# Reading the interface between a minibinder and a bacterial endoribonuclease

The starting design was a helical minibinder of 92 residues, modelled against an endoribonuclease from Gammaproteobacteria.

Target sequence: MSSHLVMQNIEALTSPGGHYSHVVTANNMSFISGLLPLDKNGVPLTDKPIEFQINQVLENLNACLIGIKAQKTDIAQVKMYITDINEWPVVNELYAKWIGEHKPARLVAGVKELHFGSKIEIEAMVIKEQTL

Starting binder: SEEMKEILNADLKELEEDLEQYKEMVEEAGGDKEKLKKAAVYGWAFYNSLLTLMAYKPEMDEEQVKLLKKLAEEFEKAYEEFEKKEKEAENQ

Backbone model:
């Protein structure tokens, strides 16, 4: 059976630490796995304030966009999970600077904890303009 | 590929604009500890963007590589200025 799903890992990121791919693409829709504030060597920034963590996650997202040849304006949905809802204003400010004028569908949820003690995790869905 | 070159051009242009913003943040901070903390976050984010683009260097043409190298060199100078101001602010 030929696969209609293209599973891709992004070389600019640390290799997945579990049973998942960085990105799964079906036609022109790409599903980006939850991104944690891990640097390029896989070291978690969990001892850093939220500002460093959100910027690392957004940079990891940018690395995925480049890897699938997409732009920020191709992001259709962003889901943000944070462990301290009181930090949302700072997260929102930095996210807004990063995303610019583009306003994708968005979820923000407070969660009890994230892997490695992370303060934030982001997953995204990307839709590129494509013709069959 | 031409598609990858176009994506990388857009990212390089954004990085160039971010560098100018970083330089301005460092200059405007003076000895203000709170402004220096904001500049530190921005500079670190900029550095990570450089590392991401360096990982895509094999996909770049000669002019893109030249621009990336220029941005890295200019960032190094701006970061040295930041460190100088940060050290001076600690002595206040």
């Amino acid at each position: 059976m030929s696969s209609h799903l293209v599973m891709q890992n992004i070389e600019a990121l640390t290799s997945p630490g579990g049973h998942y791919s960085h990105v799964v693409t079906a036609n022109n829709m790409s599903f980006i796995s939850g991104l944690l504030p891990l640097d390029k060597n896989g070291v978690p920034l969990t001892d850093k304030p939220i500002e460093f963590q959100i910027n690392q996650v957004l940079e990891n997202l940018n690395a995925c966009l480049i890897g699938i040849k997409a732009q920020k304006t191709d992001i259709a949905q962003v889901k943000m999970y944070i462990t301290d809802i009181n930090e949302w204003p700072v997260v929102n400010e930095l996210y807004a600077k990063w995303i610019g004028e583009h306003k994708p569908a968005r979820l923000v949820a407070g969660v009890k904890e994230l892997h490695f003690g992370s303060k934030i995790e982001i997953e995204a869905m990307v839709i590129k303009e494509q013709t069959l | 590929s031409e598609e990858m070159k176009e994506i990388l051009n857009a990212d390089l242009k954004e990085l160039e604009e971010d560098l100018e913003q970083y330089k301005e943040m460092v200059e405007e901070a003076g000895g203000d500890k709170e402004k220096l903390k904001k500049a530190a976050v921005y500079g670190w984010a900029f550095y990570n963007s450089l590392l991401t683009l360096m990982a895509y260097k094999p996909e770049m043409d000669e002019e893109q590589v030249k621009l990336l190298k220029k941005l890295a060199e200019e960032f190094e100078k701006a970061y040295e200025e930041f460190e100088k101001k940060e050290k001076e602010a600690e002595n206040q």

The binder's first helix lay against target residues I66, K69 and K72. Its second helix ran along the target's helical surface from E51 to G67 and reached the loop residues L45 and A12. Every structure and effect described here is a computed prediction, untested by experiment.

Each candidate was made from the incumbent, the best design at that point. Changes always refer to binder residues.

## 1. T52→Y

Binder T52, on the second helix, hydrogen-bonded to target K40 and E59 and rested against A63. Replacing it with tyrosine was predicted to be strongly deleterious. The candidate could not be placed reliably on the target, perhaps because a large ring did not fit where threonine's short side chain had sat.

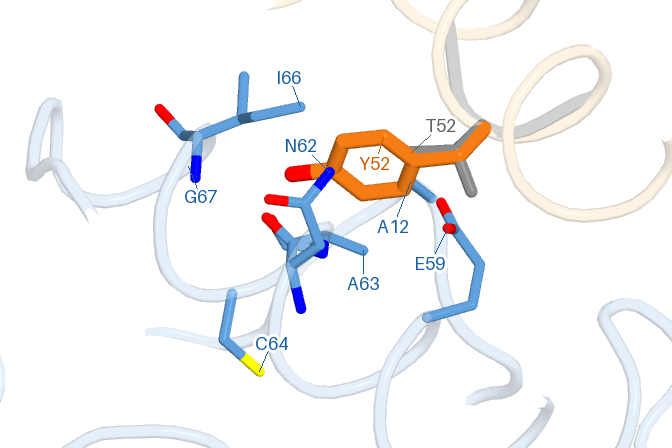
T52→Y overlaid on the incumbent's pose, with the old side chain gray, the new one orange and target residues, including E59 and A63, blue. The close-ups each come from a single predicted structure, whose polar contacts are dashed; some don't hold up in repeat predictions, and the text doesn't count them.

## 2. Y56→Q

Further along that helix, Y56 lay against target A12, I66 and G67 and hydrogen-bonded to the backbone of A63 and G67. Glutamine here was predicted to be severely damaging. No dependable binding arrangement emerged. Glutamine can form hydrogen bonds, but probably lacked the ring's reach and packing surface.

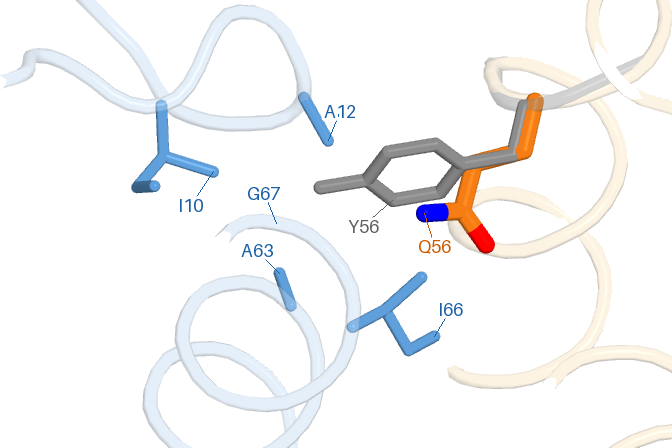
Y56→Q overlaid on the incumbent's pose near target A12, I66 and G67.

## 3. E14→D and Y56→R

This candidate shortened E14, the first helix's salt-bridge partner for target K72, and put arginine in place of the tyrosine beside target A12 and I66. Together the changes were predicted to be highly deleterious. The binder's position became uncertain. A charge on that largely nonpolar patch was a plausible cause, although neither change was tried alone.

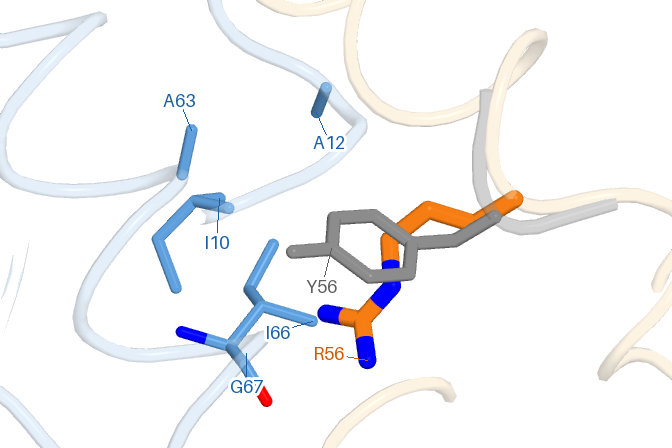
Y56→R superimposed on the incumbent's pose beside target A12, A63 and I66.

## 4. I7→E and D11→K

On the first helix, I7 touched target I66, K69 and Q71, while D11 also met I66. Changing them to glutamate and lysine, respectively, was predicted to be very damaging. The model gave no trustworthy complex. Losing isoleucine's hydrophobic surface may have mattered, as may bringing lysine near a lysine-bearing stretch of the target.

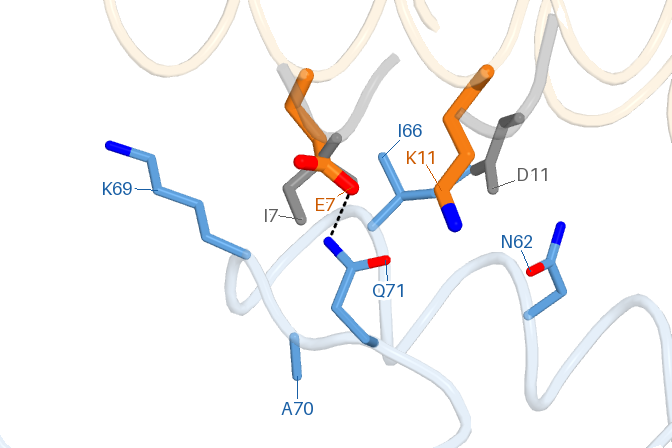
I7→E and D11→K near target N62, I66 and K69.

## 5. M4→W and N48→H

Tryptophan replaced M4, which leaned on target I66 and K69, and histidine replaced N48, which met target E59. The pair was predicted to be strongly deleterious. With the binder's placement unresolved, contacts could not explain the result, though either rigid ring might have crowded the interface.

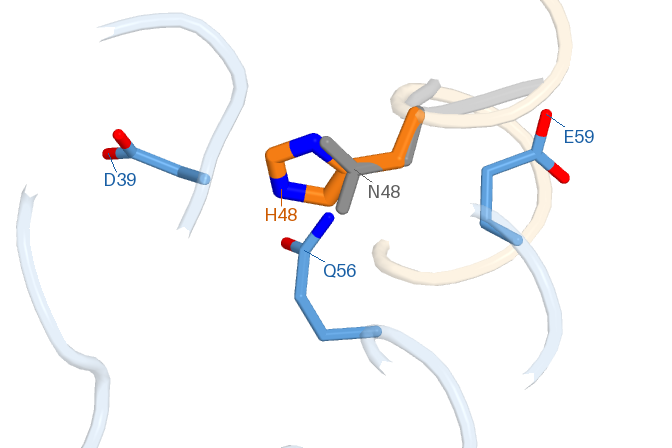
N48→H overlaid on the incumbent's pose near target D39, Q56 and E59.

## 6. S49→R and Y56→L

Binder S49, hydrogen-bonded to target E59, became arginine, while Y56, against target A12, I66 and G67, became leucine. This combination was predicted to be damaging. No reliable docking geometry resulted. Leucine cannot reproduce tyrosine's hydrogen bonding, and arginine may have been too long despite a charge complementary to target E59.

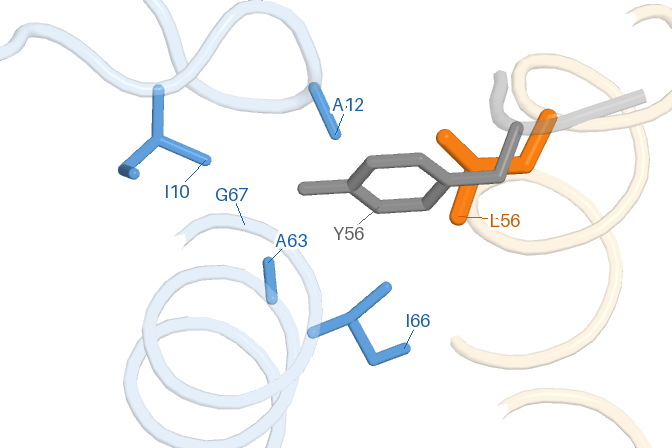
Y56→L beside target A12, I66 and G67.

## 7. D11→N

Binder D11, which rested on target I66, was exchanged for its uncharged amide counterpart. The change was predicted to be strongly beneficial, and the candidate became the incumbent.

N11 kept the contact with target I66 and added a hydrogen bond to N62. Elsewhere, binder L51 met target K40, and binder I7 lost touch with target Q71. Asparagine is about the size of aspartate but can donate hydrogen bonds as well as accept them. That ability, and the lower cost of shielding a neutral group from water, probably explained the gain.

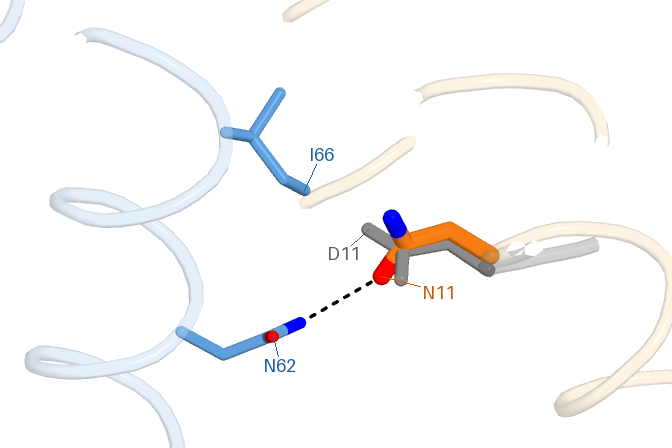
D11→N with target N62 and I66.

## 8. E14→V

Valine replaced binder E14, removing the charge that paired with target K72. The effect was predicted to be neutral, so the incumbent stayed. V14 made no persistent target contact, suggesting that the salt bridge contributed little. Exposed ion pairs often do, because water solvates both partners well.

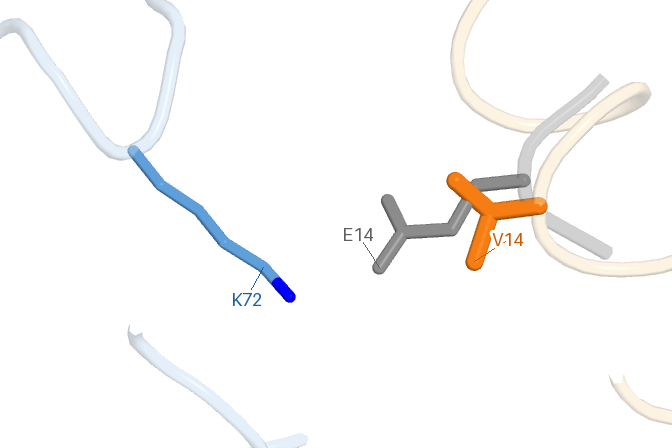
E14→V beside target K72.

## 9. W44→F and S49→A

On the second helix, W44 lay against target L45 and F52, and S49 hydrogen-bonded to target E59. Trimming them to phenylalanine and alanine was predicted to be advantageous, and both changes were carried forward.

F44 retained the same partners, whereas A49 only grazed target E59. The smaller ring may have fitted the hydrophobic patch more comfortably, but this candidate could not assign the gain to either change.

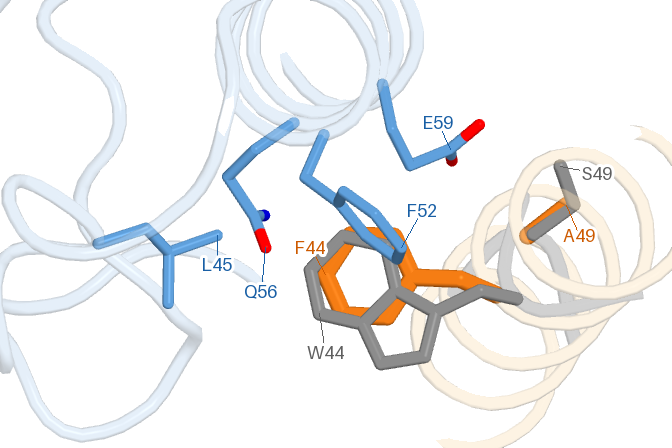
W44→F and S49→A with target L45, F52, Q56 and E59.

## 10. N48→Y

In the new incumbent, N48 hydrogen-bonded to target Q56 and touched E59. A tyrosine at this position was predicted to be deleterious. Y48 lay against target D39 and Q56, without the hydrogen bond or the E59 contact. Its long ring apparently reached away from the site that asparagine had occupied.

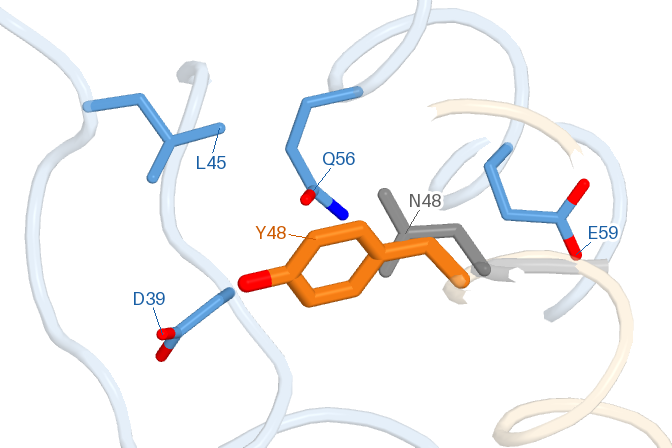
N48→Y among target D39, L45, Q56 and E59.

## 11. A55→I and Y56→W

Neighbouring binder residues were enlarged: A55, touching target A12, to isoleucine, and Y56, spanning target A12, I66 and G67, to tryptophan. The result was predicted to be severely damaging.

I55 reached target E11 as well as A12, and W56 covered target A12, A63, I66 and G67, but the hydrogen bonds to the target backbone disappeared. Extra packing seemingly could not replace them, although isoleucine's bulk may also have hurt.

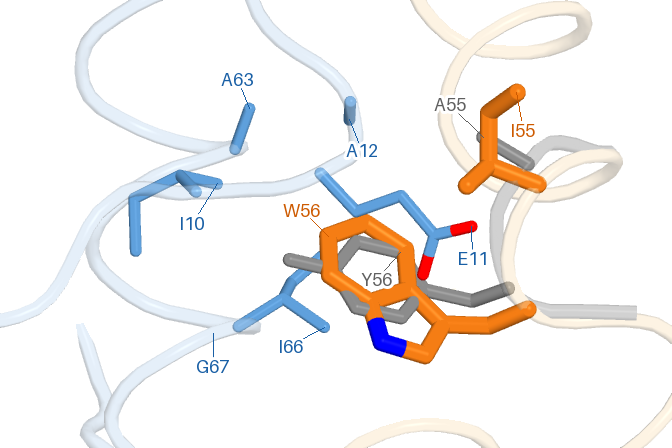
A55→I and Y56→W near target E11, A12, A63, I66 and G67.

## 12. I7→W and T52→H

Binder I7, now against target I66, K69 and A70, became tryptophan. T52, which hydrogen-bonded to target K40 and E59 and touched A63, became histidine. These changes were predicted to be highly deleterious. The complex could not be modelled with confidence. Crowding at position 52 would agree with the first candidate, but tryptophan could also have been responsible.

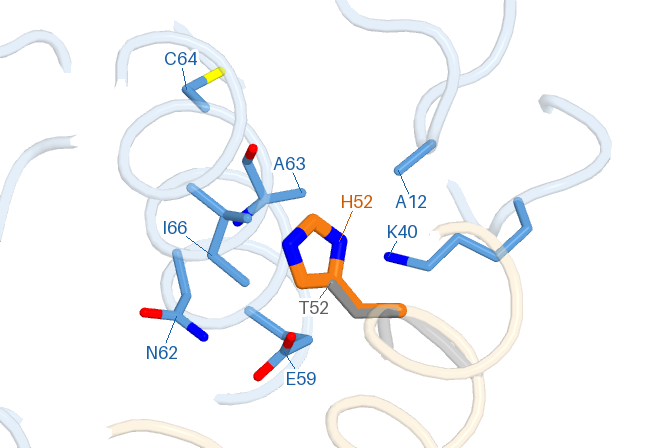
T52→H superimposed on the incumbent's pose near target K40, E59 and A63.

## 13. N48→P and Y79→A

Proline replaced N48, the partner of target Q56 and E59, and alanine replaced Y79, a third-helix residue with no lasting target contact. The pairing was predicted to be damaging. P48 still touched both target residues but lost the hydrogen bond, and A79 remained off the interface. Proline may have strained the helix, or removing tyrosine may have loosened the binder's own fold.

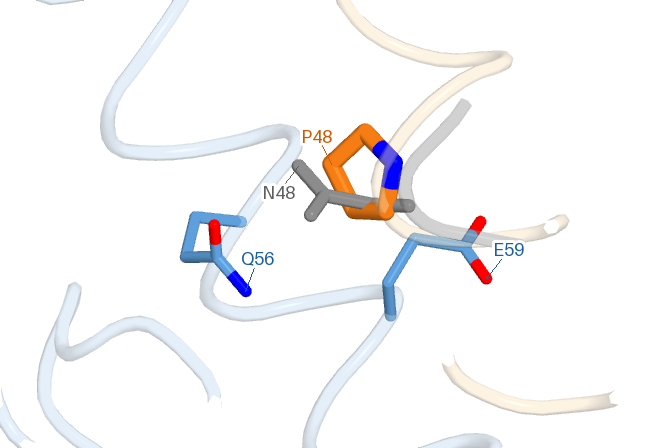
N48→P beside target Q56 and E59.

## 14. N48→L and A49→S

Here N48, hydrogen-bonded to target Q56 and touching E59, became leucine, while A49, only brushing target E59, returned to serine. The combination was predicted to be beneficial and gave a new incumbent.

L48 nestled against target Q56 and E59, S49 regained its hydrogen bond to target E59, and binder Y42 met target K97. Leucine favors helices and can cover the aliphatic parts of polar side chains, so it may have helped, but so may the restored serine.

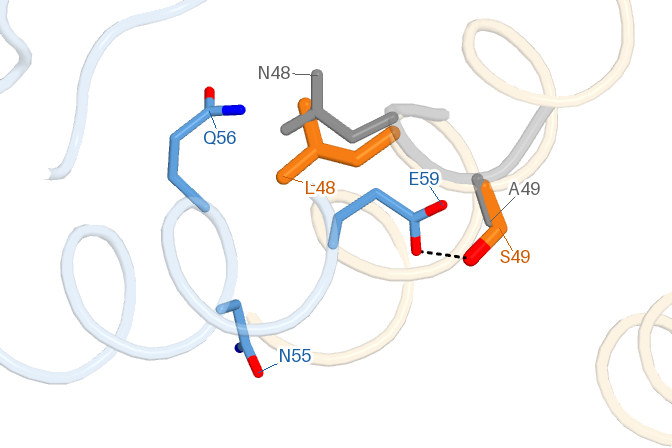
N48→L and A49→S with target N55, Q56 and E59.

## 15. F44→L

Binder F44 now contacted target L45, F52 and N55. Substituting leucine was predicted to be strongly damaging. Of those partners L44 kept only F52, although binder L48 picked up target N55. Hydrophobicity alone seemed insufficient: both tryptophan and phenylalanine had offered a ring broad enough to span this patch.

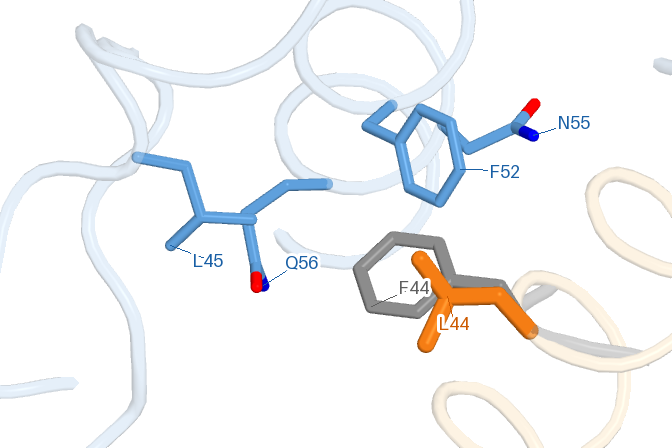
F44→L near target L45, F52 and N55.

## 16. L48→Y

Tyrosine was tried at position 48 again, this time replacing the leucine that lay on target Q56 and E59. It was predicted to be severely deleterious. As before, Y48 met target D39 and Q56 and gave up E59, supporting the inference that a more compact side chain suited this site.

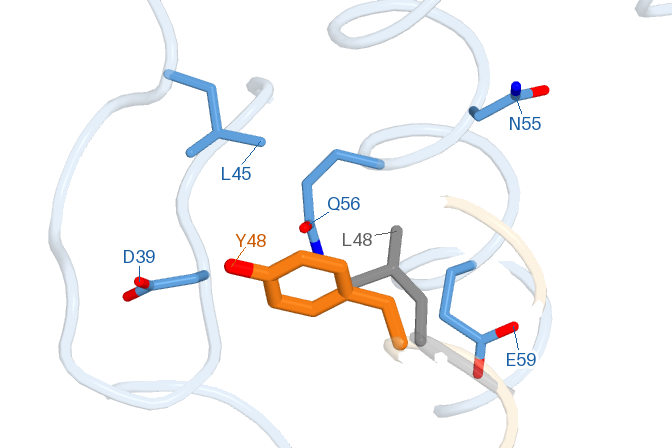
L48→Y among target D39, Q56 and E59.

## 17. N11→M and V41→H

Methionine replaced N11, which hydrogen-bonded to target N62 and touched I66, and histidine replaced V41, which sat against target E51 and F52. Jointly they were predicted to be very damaging.

M11 kept only target I66, a contact that binder I7 lost. H41 retained valine's partners and added a backbone hydrogen bond with target N55. The losses along the first helix offered the likelier explanation, though histidine's effect was not isolated.

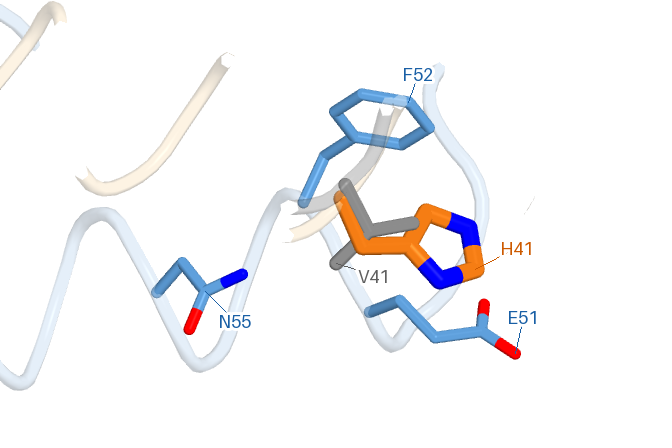
V41→H with target E51, F52 and N55.

## The final design and what the target favors

Candidate 14 was the best overall. It differed from the start by D11→N, W44→F and N48→L, a set predicted to be strongly advantageous, and its interface was modelled with confidence.

Final binder: SEEMKEILNANLKELEEDLEQYKEMVEEAGGDKEKLKKAAVYGFAFYLSLLTLMAYKPEMDEEQVKLLKKLAEEFEKAYEEFEKKEKEAENQ

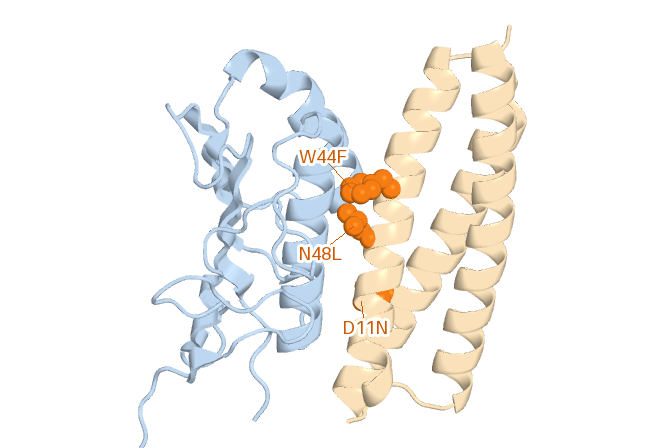
The whole final complex, with the target pale blue, the binder pale orange and side chains that differ from the start as orange spheres.

On the binder's first helix, the predictions favored a neutral amide at position 11, hydrogen-bonding to target N62. The best design also kept hydrophobic M4 and I7 against target I66 and K69, although these were only varied alongside other changes. The salt bridge from binder E14 appeared dispensable.

On the second helix, they favored an aromatic ring at 44 across target L45 and F52, a small hydrogen-bonding threonine at 52 beside target E59 and A63, and tyrosine at 56, which combined packing with hydrogen bonds to the target backbone. Leucine at 48 with serine at 49 was the preferred pairing against target Q56 and E59.

The predictions argued against bulky rings at binder positions 48 and 52, leucine at 44, and every replacement tried for Y56. Across this modelled surface, well-matched size and hydrogen bonding counted for more than added bulk.